The target is a STAS/SEC14 domain-containing protein from Aequorivita, and the sequence shown may be a single domain of it. Its site combines helices bearing aromatic side chains with a loop of mixed polar and hydrophobic residues.

Target sequence: MEPNNIKLSFGTARIYGNIVEIIIDEGTVFHQGSLKELFNLFDTHFPDENFGYISNRLNDYSIDLSPALYQSFHKNLTAVAALCYSEISYKNAMFEKAFYKHKPFDAFKDYDQAIKWIKTYL

Starting nanobody, numbered sequentially along the chain: QVQLVESGGGLVQPGGRLRLSCAASGFVSSIWMMQWYRQSPGTERELVAAILIGVDLTDYGDSVKGRFTISRDNAKTTVYLEMNSLKPEDTATYYCSARTSAKIYWGRGTQVTVSS

Folding the sequences together gives this model.
Amino acid sequence: MEPNNIKLSFGTARIYGNIVEIIIDEGTVFHQGSLKELFNLFDTHFPDENFGYISNRLNDYSIDLSPALYQSFHKNLTAVAALCYSEISYKNAMFEKAFYKHKPFDAFKDYDQAIKWIKTYL
Amino acid sequence: QVQLVESGGGLVQPGGRLRLSCAASGFVSSIWMMQWYRQSPGTERELVAAILIGVDLTDYGDSVKGRFTISRDNAKTTVYLEMNSLKPEDTATYYCSARTSAKIYWGRGTQVTVSS
């Protein structure tokens, strides 16, 4: 098993190439401090480089952000893929897509399909 | 688990206003989205409005944009639908739903009738 998981206060990050995968811990409330930590991770690992983001929806969590912060994006983030493990989670992500106007966003049930899709934007 | 109770439906004249409420109780901390749907007899259930819990971003079905507003009460997981400029075609049973990653919960519905 790969030892390269990066631990964050709200979850775990995995970075491979120009893709970051985030798994938020079960029961987490993702708030402004979490977002700042996430952007710092991006700045550390993708300085002046485009990158794609996989939201690995393994766990249940909630979000507590202002609308402006929720819709803010890192300048080098090119696409977001929601990786979903159930039909309900997939349909929830498809509803979420309607709120995601600034960068390409799509939902997937297959990891390899999510990776392939993100790579078209790198 | 999660229980949803709608209220505020009724009979109103065209051009009138109504405010629907949906009170969520039980294990509400897992809810990430609440929605209003409506259904007339012989039709498919139609999305009316949605709100992302915790961020309060909203979206609306095309037929109600500019007339309906979804909002919520921060102190409780209660969601409102303010319906303005009501038309006969808004006549339907209105359902509240709450979504978690694992399940969709539905209320029993409240009737809205727009008639002169």

All structures and binding effects here are computed, not measured. At the start, binder M33, L47 and D59 lie against the target's F95/F99 patch, CDR2 covers target Y70, and CDR3 hydrogen-bonds to target D60 and N92. Each variant is compared with the working design, the best so far.

V55->L in CDR2 is less likely to bind, by the model. Valine sits among target I63, L65 and Y70, while the leucine variant has no reliable placement. The hydrophobic niche may be too tight for an extra carbon.

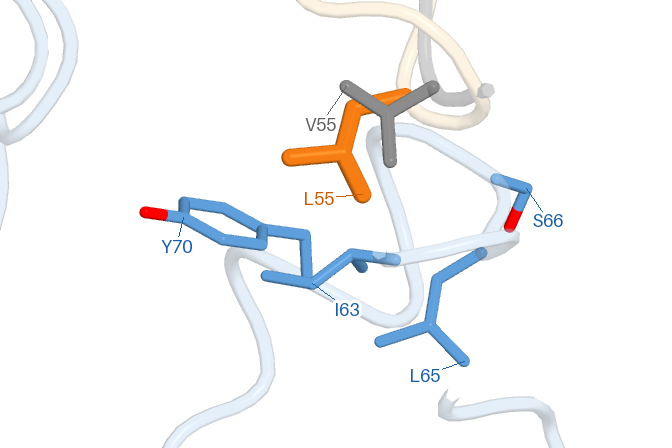
V55->L beside target I63, L65, S66 and Y70, with the old side chain gray, the new one orange and target residues blue. Here and below, any dashes link polar atoms that lie close in one sampled model; the text follows the consensus of the predictions, so the two can differ.

M33->L in CDR1 is inferior by the score. Methionine rests on target F95 and F99, and with leucine the model cannot settle on a complex. A flexible, unbranched chain probably fits these rings better.

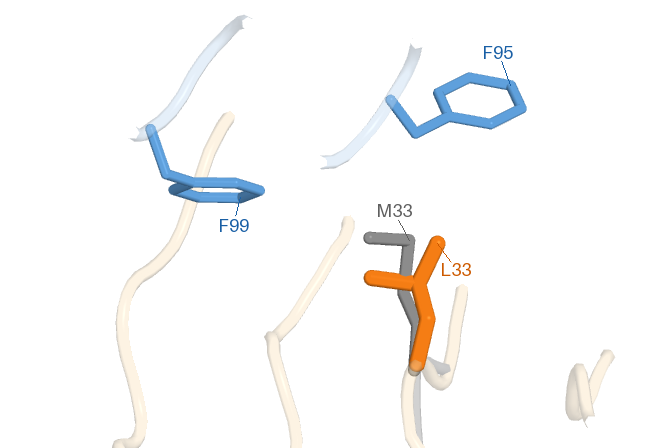
M33->L with target F95 and F99.

I104->L in CDR3 leaves the score about the same. Both isomers only graze target I88, and a new contact between binder S101 and target D60 brings no evident benefit. I104 stays.

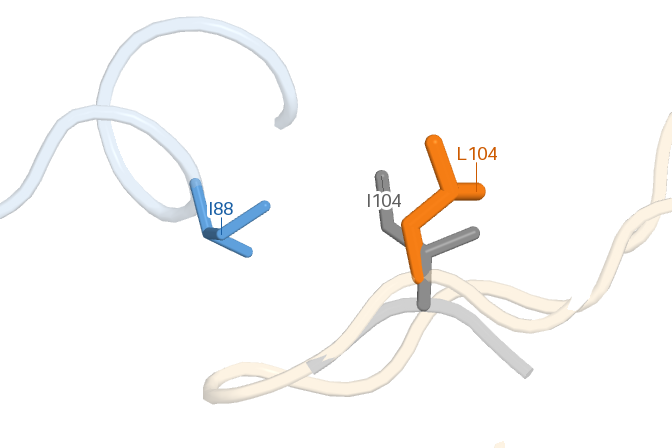
I104->L next to target I88.

I104->V is far more likely to bind, by the model, and becomes the working design. Valine also just brushes target I88, and binder V55 loses its contact with target L65. The contacts do not explain the gain.

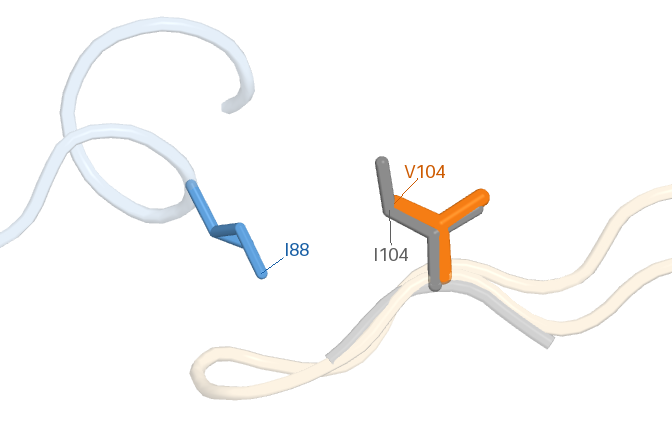
I104->V next to target I88.

V104->W is far inferior by the score. The indole only skims target I88 and K91. Binder R99 shifts its packing from target F95 to N92, while binder A50 and V55 pick up target F95 and L65. With valine ahead of all three larger residues, this position seems to favor a compact side chain.

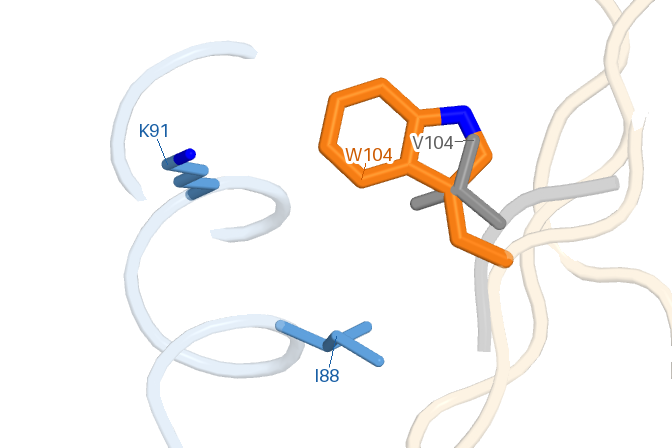
V104->W with target I88 and K91.

D56->P in CDR2 makes no real difference to the score. Aspartate has no consistent partner, whereas proline lies against target P67, and binder Q35 and V55 gain target F95 and L65. The added packing does not pay, and D56 is kept.

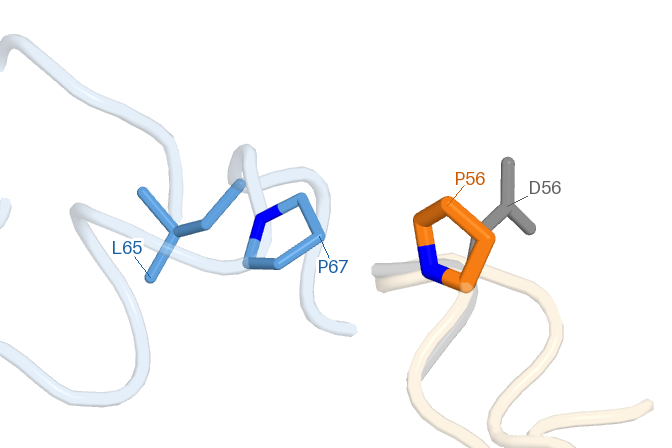
D56->P near target L65 and P67.

By the model, D59->H in CDR2 is less likely to bind. Aspartate touches target F99, and histidine reaches both A98 and F99. The wider contact does not account for the decline, though the ring or the lost charge might.

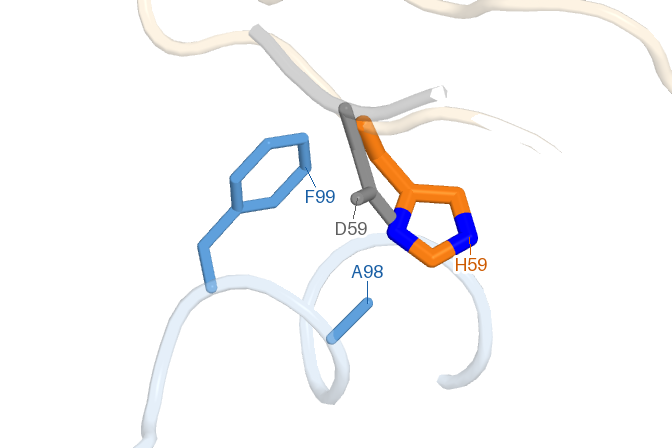
D59->H with target A98 and F99.

S101->N in CDR3 comes out inferior by the score. Serine hydrogen-bonds to target D60. Asparagine meets D60 through its own backbone and adds bonds to target S89 and the backbone of R57 and N59. Elsewhere, binder S29 bonds to target S62, and binder K76 forms a salt bridge with target D64. The new bonds may not repay the cost of taking an amide out of water.

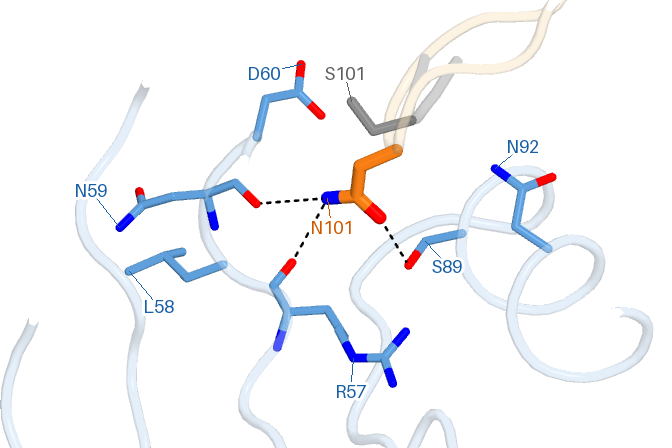
S101->N among target R57, L58, N59, D60, S89 and N92.

T100->K in CDR3 is far less likely to bind, by the model. Threonine's backbone hydrogen-bonds to target N92, but the lysine variant cannot be placed with confidence. A long, charged chain may disturb the loop shape that presents this backbone.

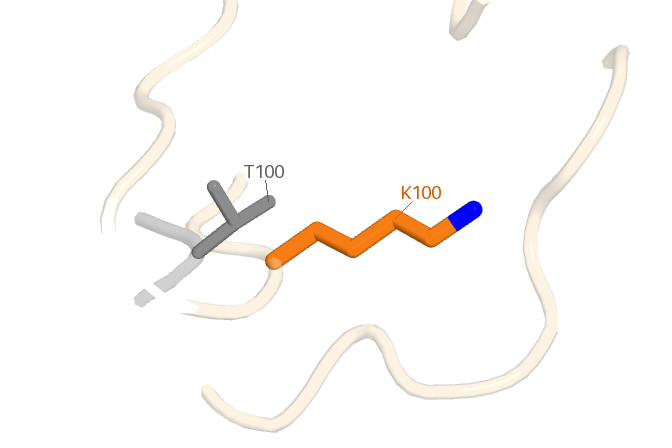
T100->K, with no target residue near enough to draw.

The score rates S29->T in CDR1 inferior. Neither residue keeps a steady hold on the target, and binder V55 regains target L65, so the contacts leave the loss unexplained.

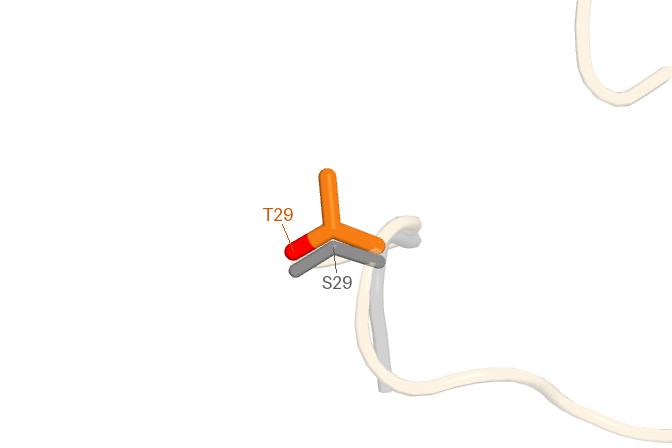
S29->T, with no target residue within drawing range.

R99->K in CDR3 is far inferior by the score. Arginine hydrogen-bonds to target N92 and lies against F95. Lysine keeps the charge yet gives no dependable complex, which suggests that the flat guanidinium group matters.

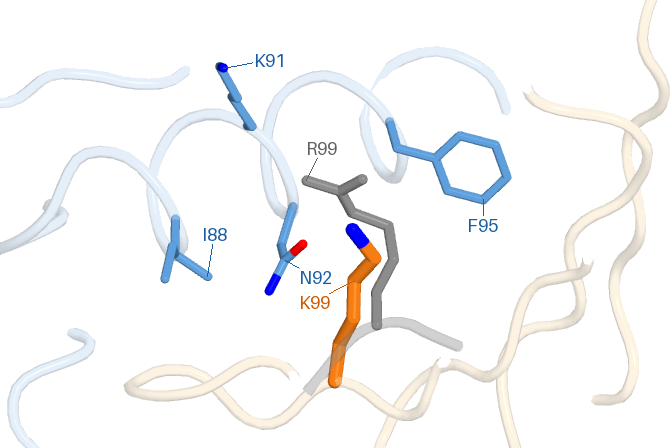
R99->K with target I88, K91, N92 and F95.

With R99->N, the model finds binding far less likely, and the complex is again uncertain. Asparagine can hydrogen-bond but is probably too short to serve both target N92 and F95. Neither charge nor polarity alone appears to replace arginine.

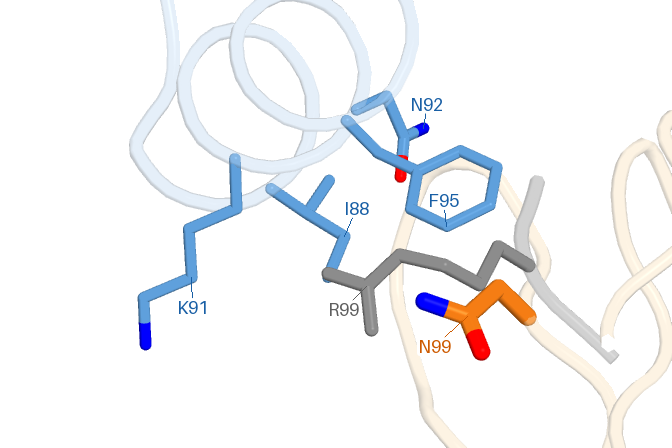
R99->N with target I88, K91, N92 and F95.

L52->V in CDR2 is inferior by the score. Leucine leans on target Y70, while valine touches F99 instead. Binder Q35 gains target F95, but binder V55 loses target I63. Leucine's reach may help seat CDR2 on the tyrosine.

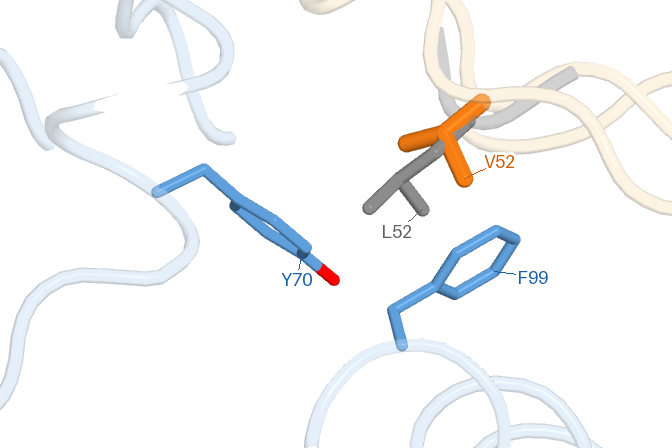
L52->V with target Y70 and F99.

G54->L in CDR2 makes binding far less likely, by the model. Glycine forms a backbone-to-backbone hydrogen bond with target L65, and the leucine variant finds no convincing position. So close an approach may leave no room for a side chain, or need a turn that glycine makes easily.

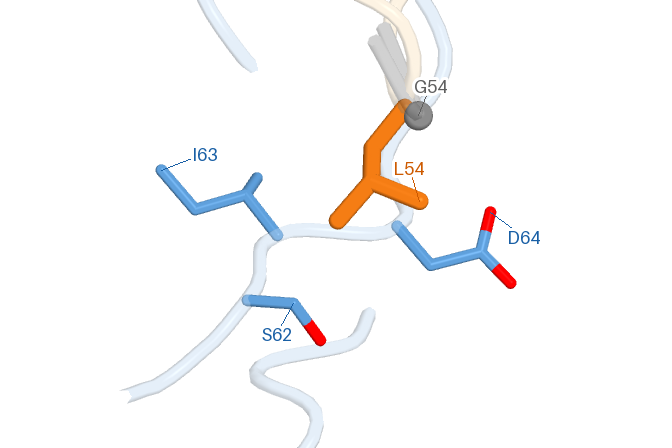
G54->L laid onto the earlier design's pose, beside target S62, I63 and D64.

T100->S is superior by the score and becomes the working design. Serine keeps the backbone bond to target N92 and adds a hydrogen bond to D60. Binder W32 moves off target N92 onto S62 and I63, binder S29 bonds to target S62, and binder V55 leaves target I63. Dropping the methyl group plausibly lets the hydroxyl reach the carboxylate.

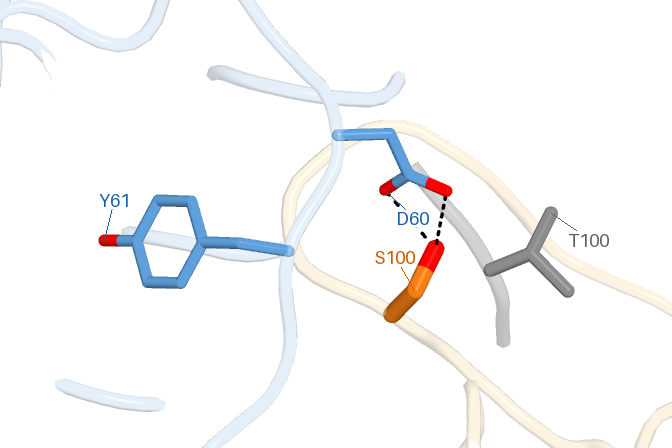
T100->S with target D60 and Y61.

W32->R in CDR1 scores about level with the working design. Tryptophan covers target S62, I63 and E96. Arginine keeps S62 and I63, hydrogen-bonds to Y61 and forms a salt bridge with E96, but it also nears the positive target R57, and binder S101 loses bonds to target N59 and D60. Gains and costs seem to cancel, and W32 stays.

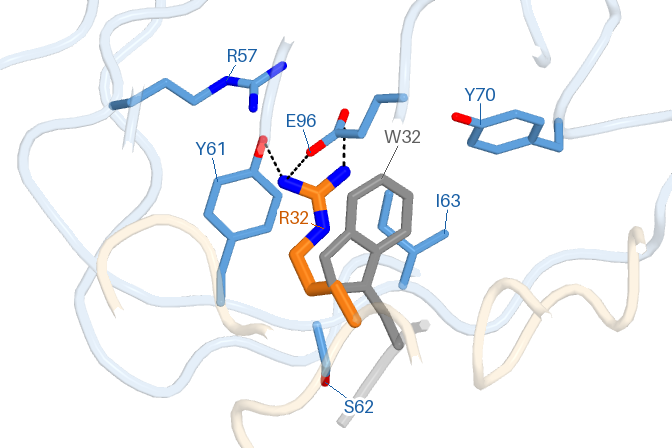
W32->R among target R57, Y61, S62, I63, Y70 and E96.

S100->N is far less likely to bind, by the model. The backbone bond to target N92 survives, but the bond to D60 goes, as do the contacts of binder S29, W32 and Q35 with target S62, I63 and F95, respectively. Since threonine, lysine and asparagine all trail serine, a very small hydroxyl side chain appears to suit this spot.

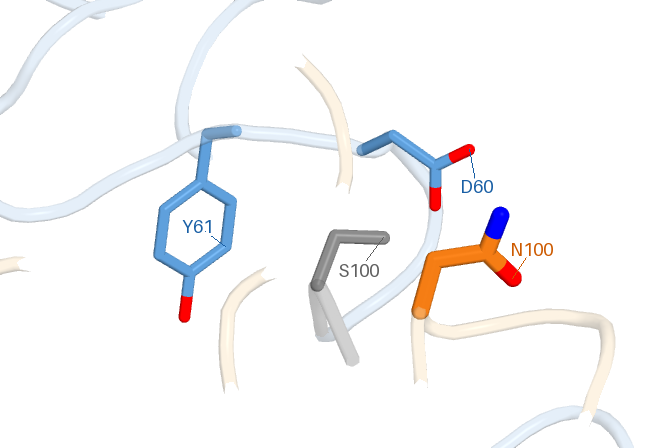
S100->N with target D60 and Y61.

S101->I is superior by the score and is carried forward. Serine at this stage hydrogen-bonds to target D60 and the backbone of N59 and Y61. Isoleucine gives up those side-chain bonds, keeps its backbone bonds to target D60, Y61 and N92, and packs against R57 as well as Y61. Covering the ring and the arginine's stem seems worth more than polar bonding, consistent with the earlier asparagine result.

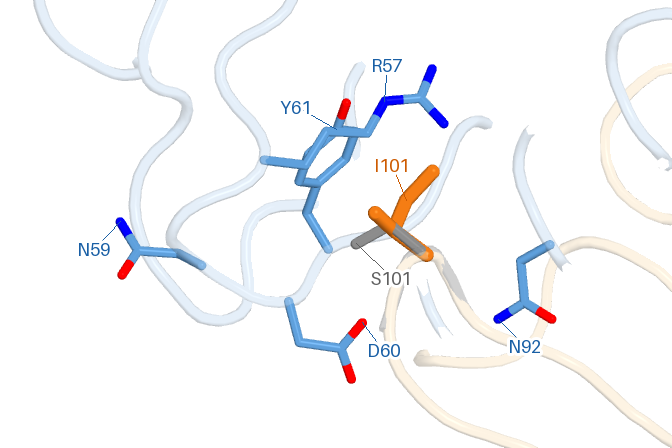
S101->I among target R57, N59, D60, Y61 and N92.

The best design overall carries T100->S/S101->I/I104->V, all in CDR3. By the model it is far more likely to bind than the starting nanobody, and its interface is predicted with confidence.

Final sequence: QVQLVESGGGLVQPGGRLRLSCAASGFVSSIWMMQWYRQSPGTERELVAAILIGVDLTDYGDSVKGRFTISRDNAKTTVYLEMNSLKPEDTATYYCSARSIAKVYWGRGTQVTVSS

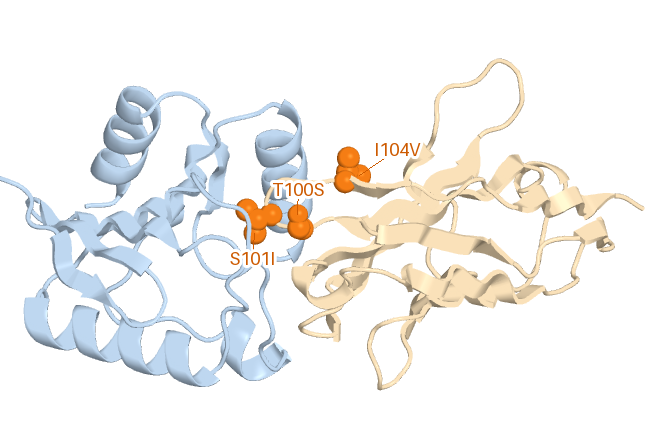
The final complex, with the target pale blue, the binder pale orange and the side chains that differ from the start as orange spheres.

The predictions favor a CDR3 whose backbone hydrogen-bonds to target D60, Y61 and N92. Its side chains should be arginine at 99 for target N92 and F95, serine at 100 for D60, hydrophobic isoleucine at 101 for R57 and Y61, and compact valine at 104 beside I88. On the target's aromatic surface they favor binder M33 against F95, with L52 and V55 against Y70, while binder G54 pairs with the backbone of target L65. Binder L47, L57 and K76 also contact the target but are untested.

Positions 32 and 56 tolerate the substitutions tried, without gain. The predictions argue against added bulk at binder 54, 55, 100 and 104, against histidine at 59 and asparagine at 101, and against seemingly conservative swaps at 29, 33, 52 and 99. Extra contacts alone are a poor guide, as several variants gain them and score no better.